# Editing a minibinder against a DtxR family regulator

The target is a Mn-dependent transcriptional regulator of the DtxR family, from Eubacteriales.

Target sequence: MYFLKLHQSGEDYIKTILLLQKQSHEVRNVDIAEAMGYAKPSVSHMIKNLKQLHYVTVIGNNVCLTADGLQYANKIYVRYRTIRDLLIYLGVSPQTAEKDACRIEHMISDETFEALKNQLTKKGEMINGVFADSTINKGL

Starting binder: GFTEEDEAEMEPEYIEKMKEGRKKAKKKGLTKEEVRAAFDKYAEDPDDPDLDPDLVMLFDGVVAGLPKKSAEELFEIVKELLQ

Folding the sequences together gives this model.
């Protein structure tokens, strides 16, 4: 599945909608605005754009990811998590790793991400786990 | 207000949309109250069929171009642009 590439802010919106949907049956523009710290007119504008791109549908006041939106949001979340877990493995604090993973995820190509993921997949810990320092270091 | 720093941070496409929407909307002679009502309606639903498309063009440009500003800051900018 090939997606039209969103700007960084658009990717942050669909990721936020995904996370909010896991917490509640209803996601409204006000809920997105509160979660992201953005003004309501800004959120309404972005939701309109995501509707036009067919990543979002709005039924009444409820904002829902479409099948394509869900797949795109899951791709972004997996990339973010993989990069965060890599940074933690390399010794970056969890707080710093979260912030830097968000920045890095938006900036790198699919080719670069796949190369990084393949290096971690060789160690068999990348897909669902956080690298544990005690596991790797105590294997000496 | 709308500063030179604000304009420098905006993508050119939003600046053009803002300028075109401003030019068209300014000709309509709207009161501050009418602009406020339209802006509040836009915040609820920018696709509302009762919205003036020239105001929507202005709002799209300002809102998309300045994503970190508060709702009141955005409205003050819209007000200043229509003076």
């Amino acid at each position: 599945m090939y997606f039209l590439k969103l700007h960084q802010s658009g990717e942050d919106y669909i990721k936020t909608i995904l996370l909010l949907q896991k917490q509640s049956h209803e996601v409204r523009n006000v809920d997105i605005a509160e979660a992201m710290g953005y003004a309501k007119p800004s959120v309404s504008h972005m939701i309109k754009n995501l509707k036009q791109l067919h990543y979002v549908t709005v039924i009444g006041n409820n904002v829902c990811l479409t099948a394509d939106g869900l797949q795109y949001a899951n791709k972004i979340y997996v990339r973010y998590r993989t990069i965060r877990d890599l940074l933690i493995y390399l010794g970056v604090s969890p707080q710093t790793a979260e912030k830097d993973a968000c920045r890095i995820e938006h900036m790198i190509s699919d080719e670069t991400f796949e190369a990084l993921k393949n290096q971690l997949t060789k160690k068999g810990e990348m897909i669902n786990g956080v690298f544990a320092d005690s596991t790797i270091n105590k294997g000496l | 207000g709308f500063t030179e720093e604000d304009e420098a941070e905006m993508e050119p496409e939003y600046i053009e949309k803002m300028k075109e929407g401003r030019k068209k909307a300014k000709k309509k002679g709207l009161t501050k109250e009418e602009v406020r009502a339209a802006f509040d309606k836009y915040a609820e639903d920018p696709d509302d069929p009762d919205l003036d498309p020239d105001l929507v063009m202005l709002f799209d440009g300002v809102v998309a171009g300045l994503p970190k500003k508060s709702a009141e800051e955005l409205f003050e900018i819209v007000k200043e642009l229509l003076q």

All structures and binding outcomes here are computed predictions, not laboratory measurements.

## Round 1

The binder's loop residue Lys68 rests against the target's Tyr38. What is the expected effect of valine in place of Lys68?

It is expected to diminish binding, so the starting binder remains the working design. Valine makes no lasting target contact, probably because it is too short to lie along the aromatic ring as lysine can.

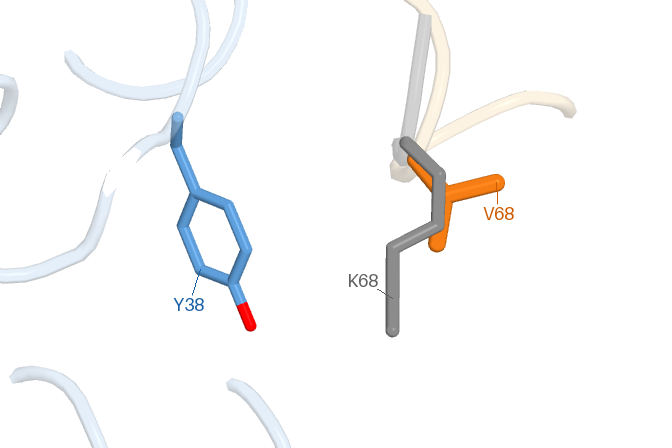
Valine in place of Lys68 near the target's Tyr38, with the old side chain gray, the new one orange and target residues blue. The close-ups each come from a single predicted structure, whose polar contacts are dashed; only those that persist from model to model count as bonds in the text.

## Round 2

In the binder's fourth helix, Asp60 packs against and hydrogen-bonds to the target's His45 and forms a salt bridge with its Lys48. The binder's loop residue Ser70 grazes the target's Ala39. With glutamate in place of Asp60 and threonine in place of Ser70, does predicted binding match, exceed or fall short of the working design's?

It falls far short in the prediction, and both edits are dropped. No reliable complex emerges. Each edit preserves the chemistry but adds a carbon, which suggests a close fit, though either could be responsible.

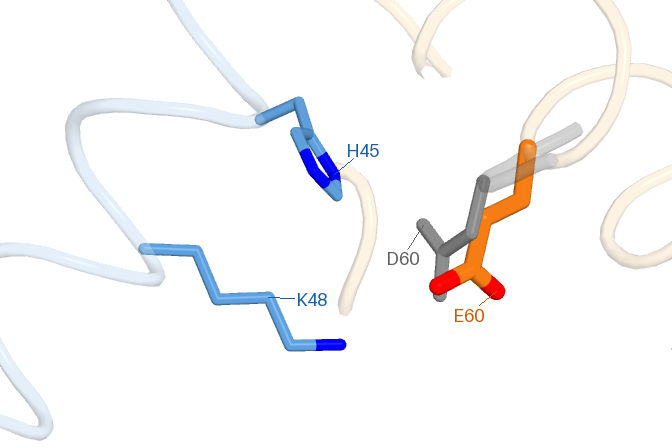
Glutamate in place of Asp60, with the target's His45 and Lys48.

## Round 3

Leu74, in the binder's fifth helix, lightly touches the target's Ala39, Pro41 and Ser42. Does valine in place of Leu74 strengthen or weaken the modelled association?

It greatly weakens the modelled association, and leucine stays. The binder's placement becomes uncertain. Such light contacts hardly explain this; leucine may support the binder's own packing, and valine is both shorter and less suited to a helix.

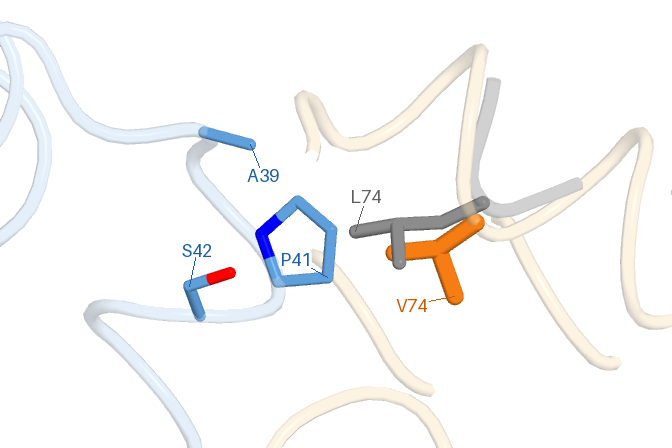
Valine in place of Leu74, overlaid on the earlier pose, with the target's Ala39, Pro41 and Ser42.

## Round 4

Ala71, in the same binder helix, sits against the target's Pro41. Is predicted binding tighter, looser or the same with leucine in place of Ala71?

Much looser binding is predicted, so the edit is discarded. No dependable binding arrangement is found. A nonpolar side chain suits a proline ring, but there may be room here for little more than a methyl group.

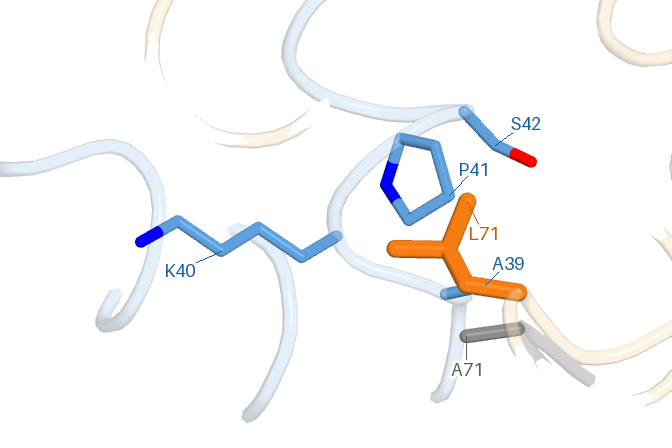
Leucine in place of Ala71, overlaid on the earlier pose, with the target's Ala39, Lys40, Pro41 and Ser42.

## Round 5

The binder's Ser70 only skims the target's Ala39. How is tyrosine in place of Ser70 expected to affect binding?

Binding is expected to drop sharply, and serine stays. The complex can no longer be modelled with confidence. This loop may need a small residue, which would also fit the threonine variant in round 2, although that one carried another edit.

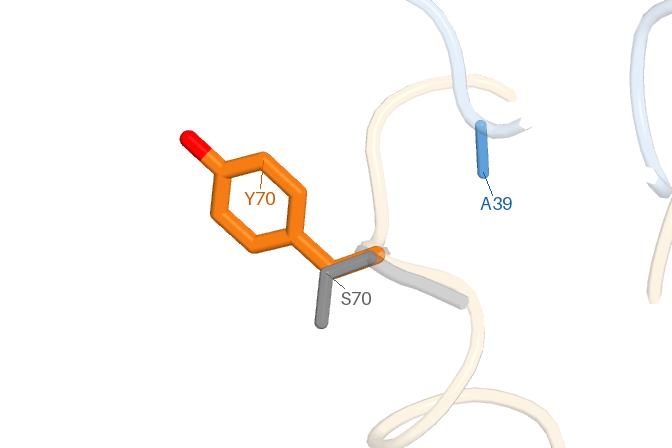
Tyrosine in place of Ser70, with the target's Ala39.

## Round 6

The binder's loop residue Pro67 brushes the target's Tyr38 and Ser42. With glutamate in place of Pro67, does predicted binding equal, surpass or trail the working design's?

The variant surpasses it in predicted binding and becomes the working design. Glu67 forms a hydrogen bond with the target's Ser9. The gain plausibly comes from a long, flexible side chain offering an acceptor to the serine hydroxyl, which proline's ring cannot do.

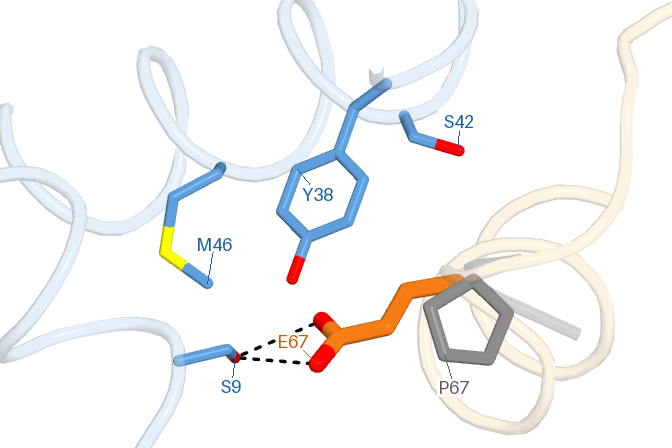
Glutamate in place of Pro67, with the target's Ser9, Tyr38, Ser42 and Met46.

## Round 7

Glu7, in the binder's first helix, has no consistent target contact, while Ala64, in its fourth, lies against the target's His45. Do leucine in place of Glu7 and glycine in place of Ala64 weaken or strengthen the modelled association?

Together they strengthen it in the model, and both are carried forward. Leu7 also makes no stable contact, and Gly64 only grazes the target's His45, which gains a hydrogen bond from the binder's Tyr14. The binder's Tyr42 stops packing against the target's Pro41, and its Asp47 loses a salt bridge to the target's Lys48. Removing a methyl group may let the histidine settle differently, but neither edit can be credited alone.

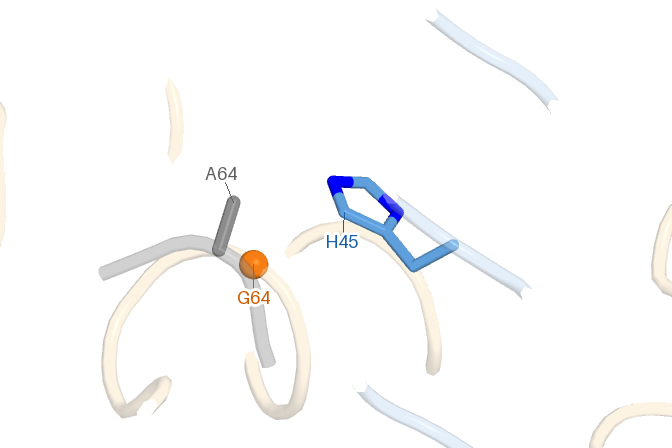
Glycine in place of Ala64, with the target's His45.

## Round 8

Val56, in the binder's fourth helix, makes glancing contact with the target's Lys48. Should asparagine in place of Val56 give tighter, looser or similar predicted binding?

Predicted binding is about the same, so valine stays. Asparagine touches the lysine just as lightly, suggesting a peripheral position where polarity matters little.

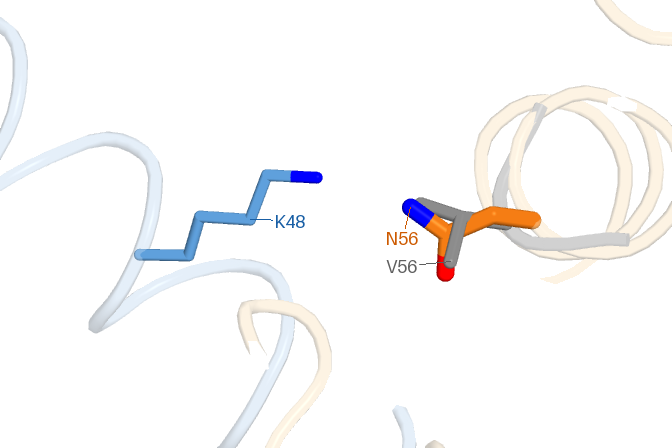
Asparagine in place of Val56, with the target's Lys48.

## Round 9

The binder's loop residue Asp47 lies against the target's Lys48 and forms a salt bridge with its Lys51. What effect on binding is expected from proline in place of Asp47?

A large loss of binding is expected, and the edit is set aside. The model finds no convincing placement for the binder. Proline removes a negative charge beside two lysines and restricts the backbone, and both may contribute.

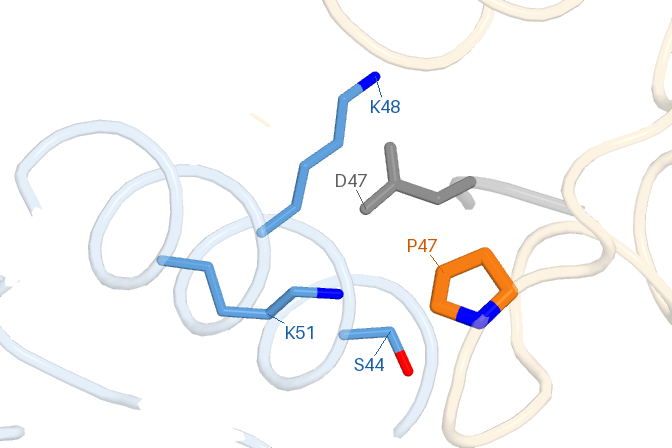
Proline in place of Asp47, overlaid on the earlier pose, with the target's Ser44, Lys48 and Lys51.

## Round 10

Val63, in the binder's fourth helix, nestles against the target's Pro41, Ser42 and His45. With tyrosine in place of Val63, is the working design's predicted binding retained, exceeded or left unmatched?

Predicted binding falls well short, and valine is kept. No trustworthy complex is obtained. Valine seems to fill a confined space where an aromatic ring would push the partners apart.

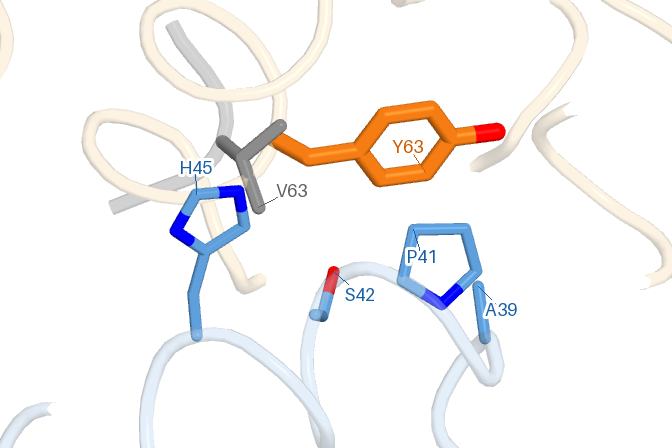
Tyrosine in place of Val63, with the target's Ala39, Pro41, Ser42 and His45.

## Round 11

The binder's loop residue Pro46 presses against the target's Ser44 and Lys48. Does alanine in place of Pro46 strengthen or weaken the predicted association?

It strengthens the predicted association and joins the working design. Ala46 keeps both contacts. The binder's Tyr42 now packs against the target's His45 and makes a backbone hydrogen bond with its Ser44. Meanwhile, the binder's Ala43 loses its backbone bond to that serine, and its Tyr14 loses the bond to that histidine. A less constrained loop may let the neighbouring helix seat better.

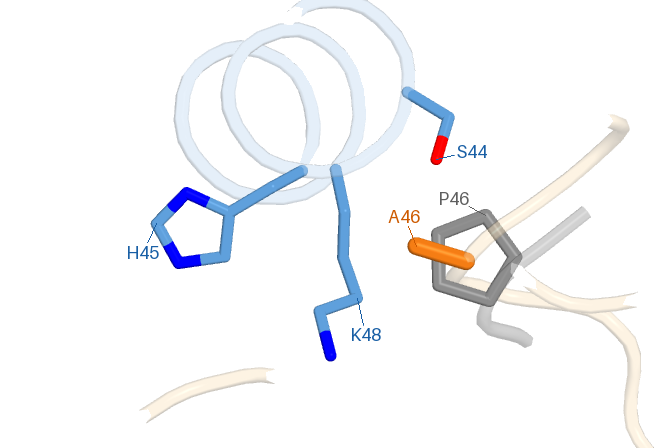
Alanine in place of Pro46, with the target's Ser44, His45 and Lys48.

## Round 12

The binder's Ala46 contacts the target's Ser44 and Lys48, and its Ala71 contacts the target's Pro41. Is predicted binding tighter, looser or unchanged with aspartate in place of Ala46 and isoleucine in place of Ala71?

It is predicted to be far looser, so both alanines stay. The binding arrangement is no longer well defined. Crowding at position 71 would agree with the leucine result in round 4, but the aspartate's effect cannot be separated out.

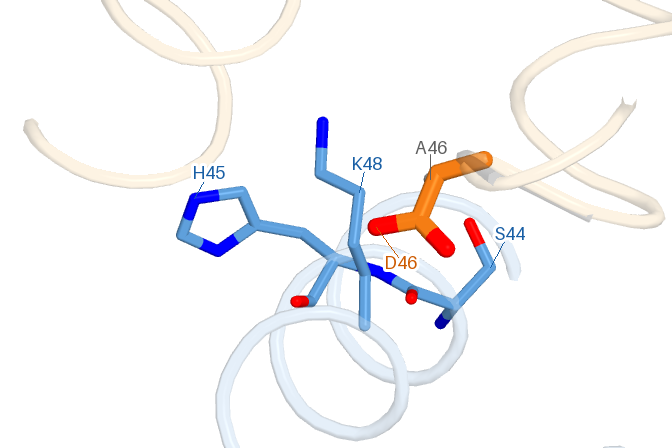
Aspartate in place of Ala46, overlaid on the earlier pose, with the target's Ser44, His45 and Lys48.

## Round 13

Tyr42, in the binder's third helix, now packs against the target's Pro41 and His45 and makes a backbone hydrogen bond with its Ser44. What is histidine in place of Tyr42 expected to do to binding?

It is expected to reduce binding, and tyrosine is kept. His42 retains the backbone bond but loses both packing contacts, probably because its smaller, more polar ring covers less surface. The binder's Tyr14 and Ala43 regain their earlier hydrogen bonds, but its Ala43 stops packing against the target's Lys40, and its Glu67 loses a backbone bond to the target's Ser42.

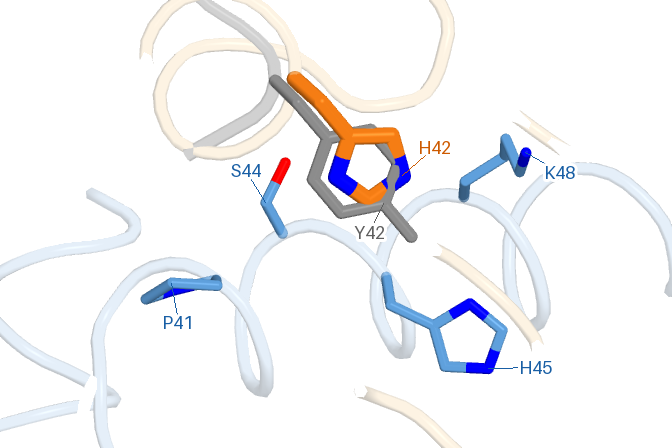
Histidine in place of Tyr42, with the target's Pro41, Ser44, His45 and Lys48.

## Round 14

The binder's Asp47 still touches the target's Lys48 and pairs with its Lys51. With tyrosine in place of Asp47, does predicted binding match, beat or fall below the working design's?

It falls below in the prediction, so aspartate stays. Tyrosine lies against both lysines but cannot form a salt bridge. Together with the proline result, this suggests that the negative charge matters and that packing does not fully replace it.

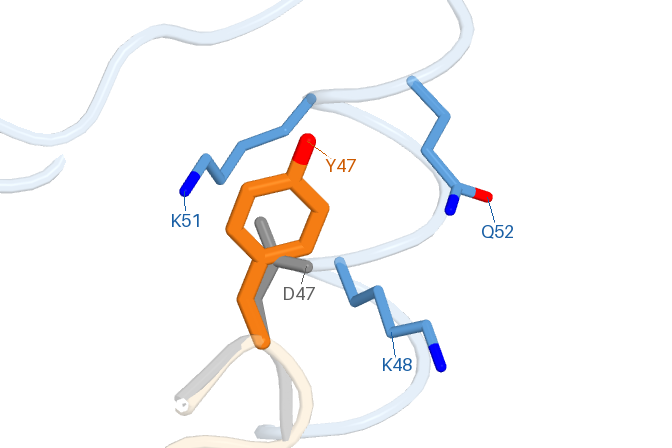
Tyrosine in place of Asp47, with the target's Lys48, Lys51 and Gln52.

## Round 15

Tyr14, in the binder's second helix, currently just brushes the target's His45 and Asn49. Does lysine in place of Tyr14 weaken or strengthen the modelled association?

It does neither appreciably in the model, and the edit is not adopted. Lysine makes the same faint contacts, while the binder's Glu67 loses its backbone bond to the target's Ser42. The tyrosine's intermittent hydrogen bond appears dispensable.

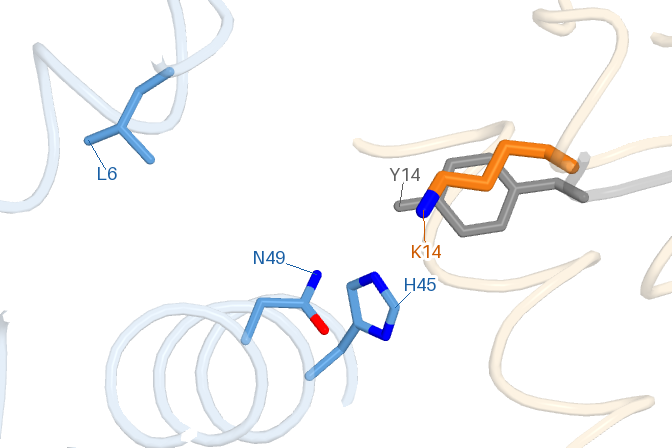
Lysine in place of Tyr14, with the target's Leu6, His45 and Asn49.

## Round 16

Glu44, in the binder's third helix, forms a salt bridge with the target's Lys40. Does lysine in place of Glu44 make predicted binding tighter, looser or the same?

Predicted binding is much the same, so glutamate stays. The salt bridge disappears, the new lysine skims the target's Asn29 and Ser44, and the binder's Tyr14 again bonds to the target's His45. Tolerance of a charge reversal suggests that this ion pair adds little, perhaps because water competes for it.

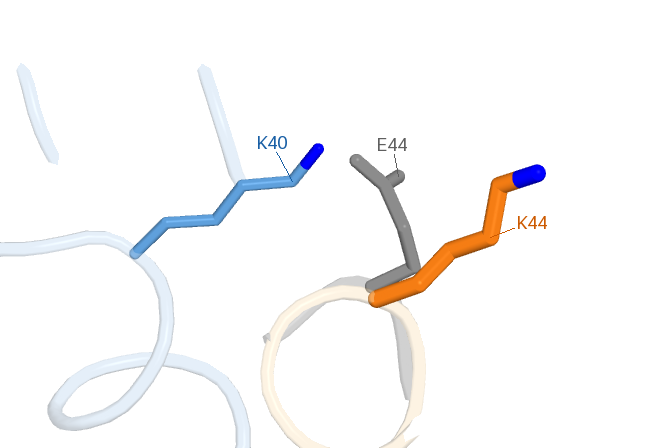
Lysine in place of Glu44, with the target's Lys40.

## Round 17

The binder's Glu44 remains paired with the target's Lys40. What is the expected effect of alanine in place of Glu44?

Essentially no effect on binding is expected, and the working design is unchanged. Alanine lightly touches the target's Asn29, Lys40 and Ser44, and the bond between the binder's Tyr14 and the target's His45 reappears. As with lysine, the salt bridge seems expendable, though that returning bond might compensate in both variants.

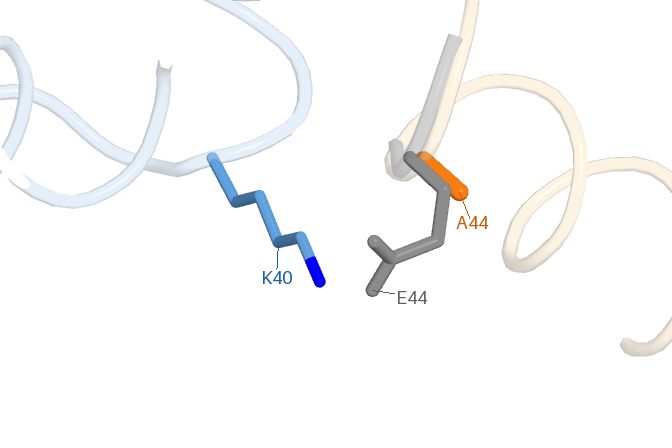
Alanine in place of Glu44, with the target's Lys40.

## Round 18

Ala43, in the binder's third helix, is tucked against the target's Lys40 and Pro41. With methionine in place of Ala43, does predicted binding equal, exceed or fall short of the working design's?

It is predicted to fall far short, and alanine stays. The binder can no longer be placed with confidence. The helix probably approaches too closely here to admit even a flexible long side chain.

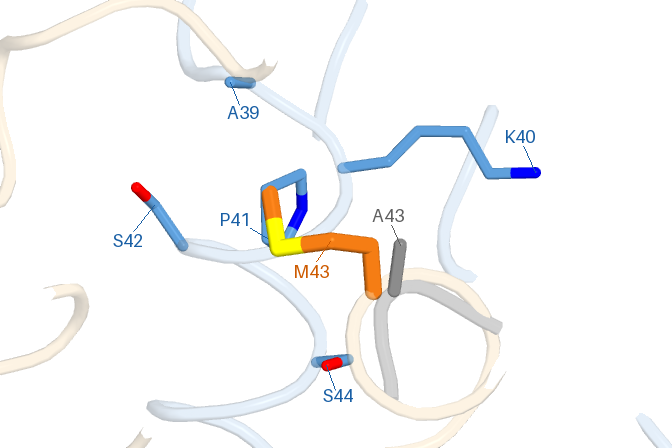
Methionine in place of Ala43, overlaid on the earlier pose, with the target's Ala39, Lys40, Pro41, Ser42 and Ser44.

## The best design and what the target wants

The best design is the one reached in round 11, with leucine in place of Glu7, alanine in place of Pro46, glycine in place of Ala64 and glutamate in place of Pro67. Its interface is modelled with confidence, and its predicted binding is far better than the starting binder's.

Final binder: GFTEEDLAEMEPEYIEKMKEGRKKAKKKGLTKEEVRAAFDKYAEDADDPDLDPDLVMLFDGVVGGLEKKSAEELFEIVKELLQ

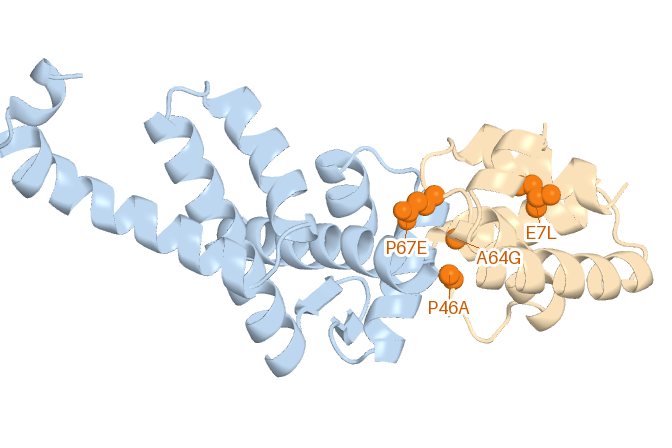
The whole final complex, with the target pale blue, the binder pale orange and the side chains that differ from the start as orange spheres.

The predictions favor a snug, largely nonpolar fit around the target's Pro41 and His45. The binder's Phe39, Tyr42, Ala43, Val63 and Ala71 all meet that proline. Phe39 is untested, but the others point to a large aromatic ring at 42, small side chains at 43 and 71, and a compact hydrophobic one at 63.

Around this core, the predictions favor acidic residues at binder position 47, for the target's Lys51, and at 67, for its Ser9. The binder's Asp60 meets the target's His45 and Lys48, though it is never edited alone. Alanine is preferred to proline at binder position 46, while Leu7 and Gly64 are supported only as a pair. Binder positions 14, 44 and 56 tolerate the edits tried.

The predictions argue against adding bulk at binder positions 43, 63, 70 and 71, shortening its Lys68 or Leu74, shrinking the ring at 42, or giving up the negative charge at 47.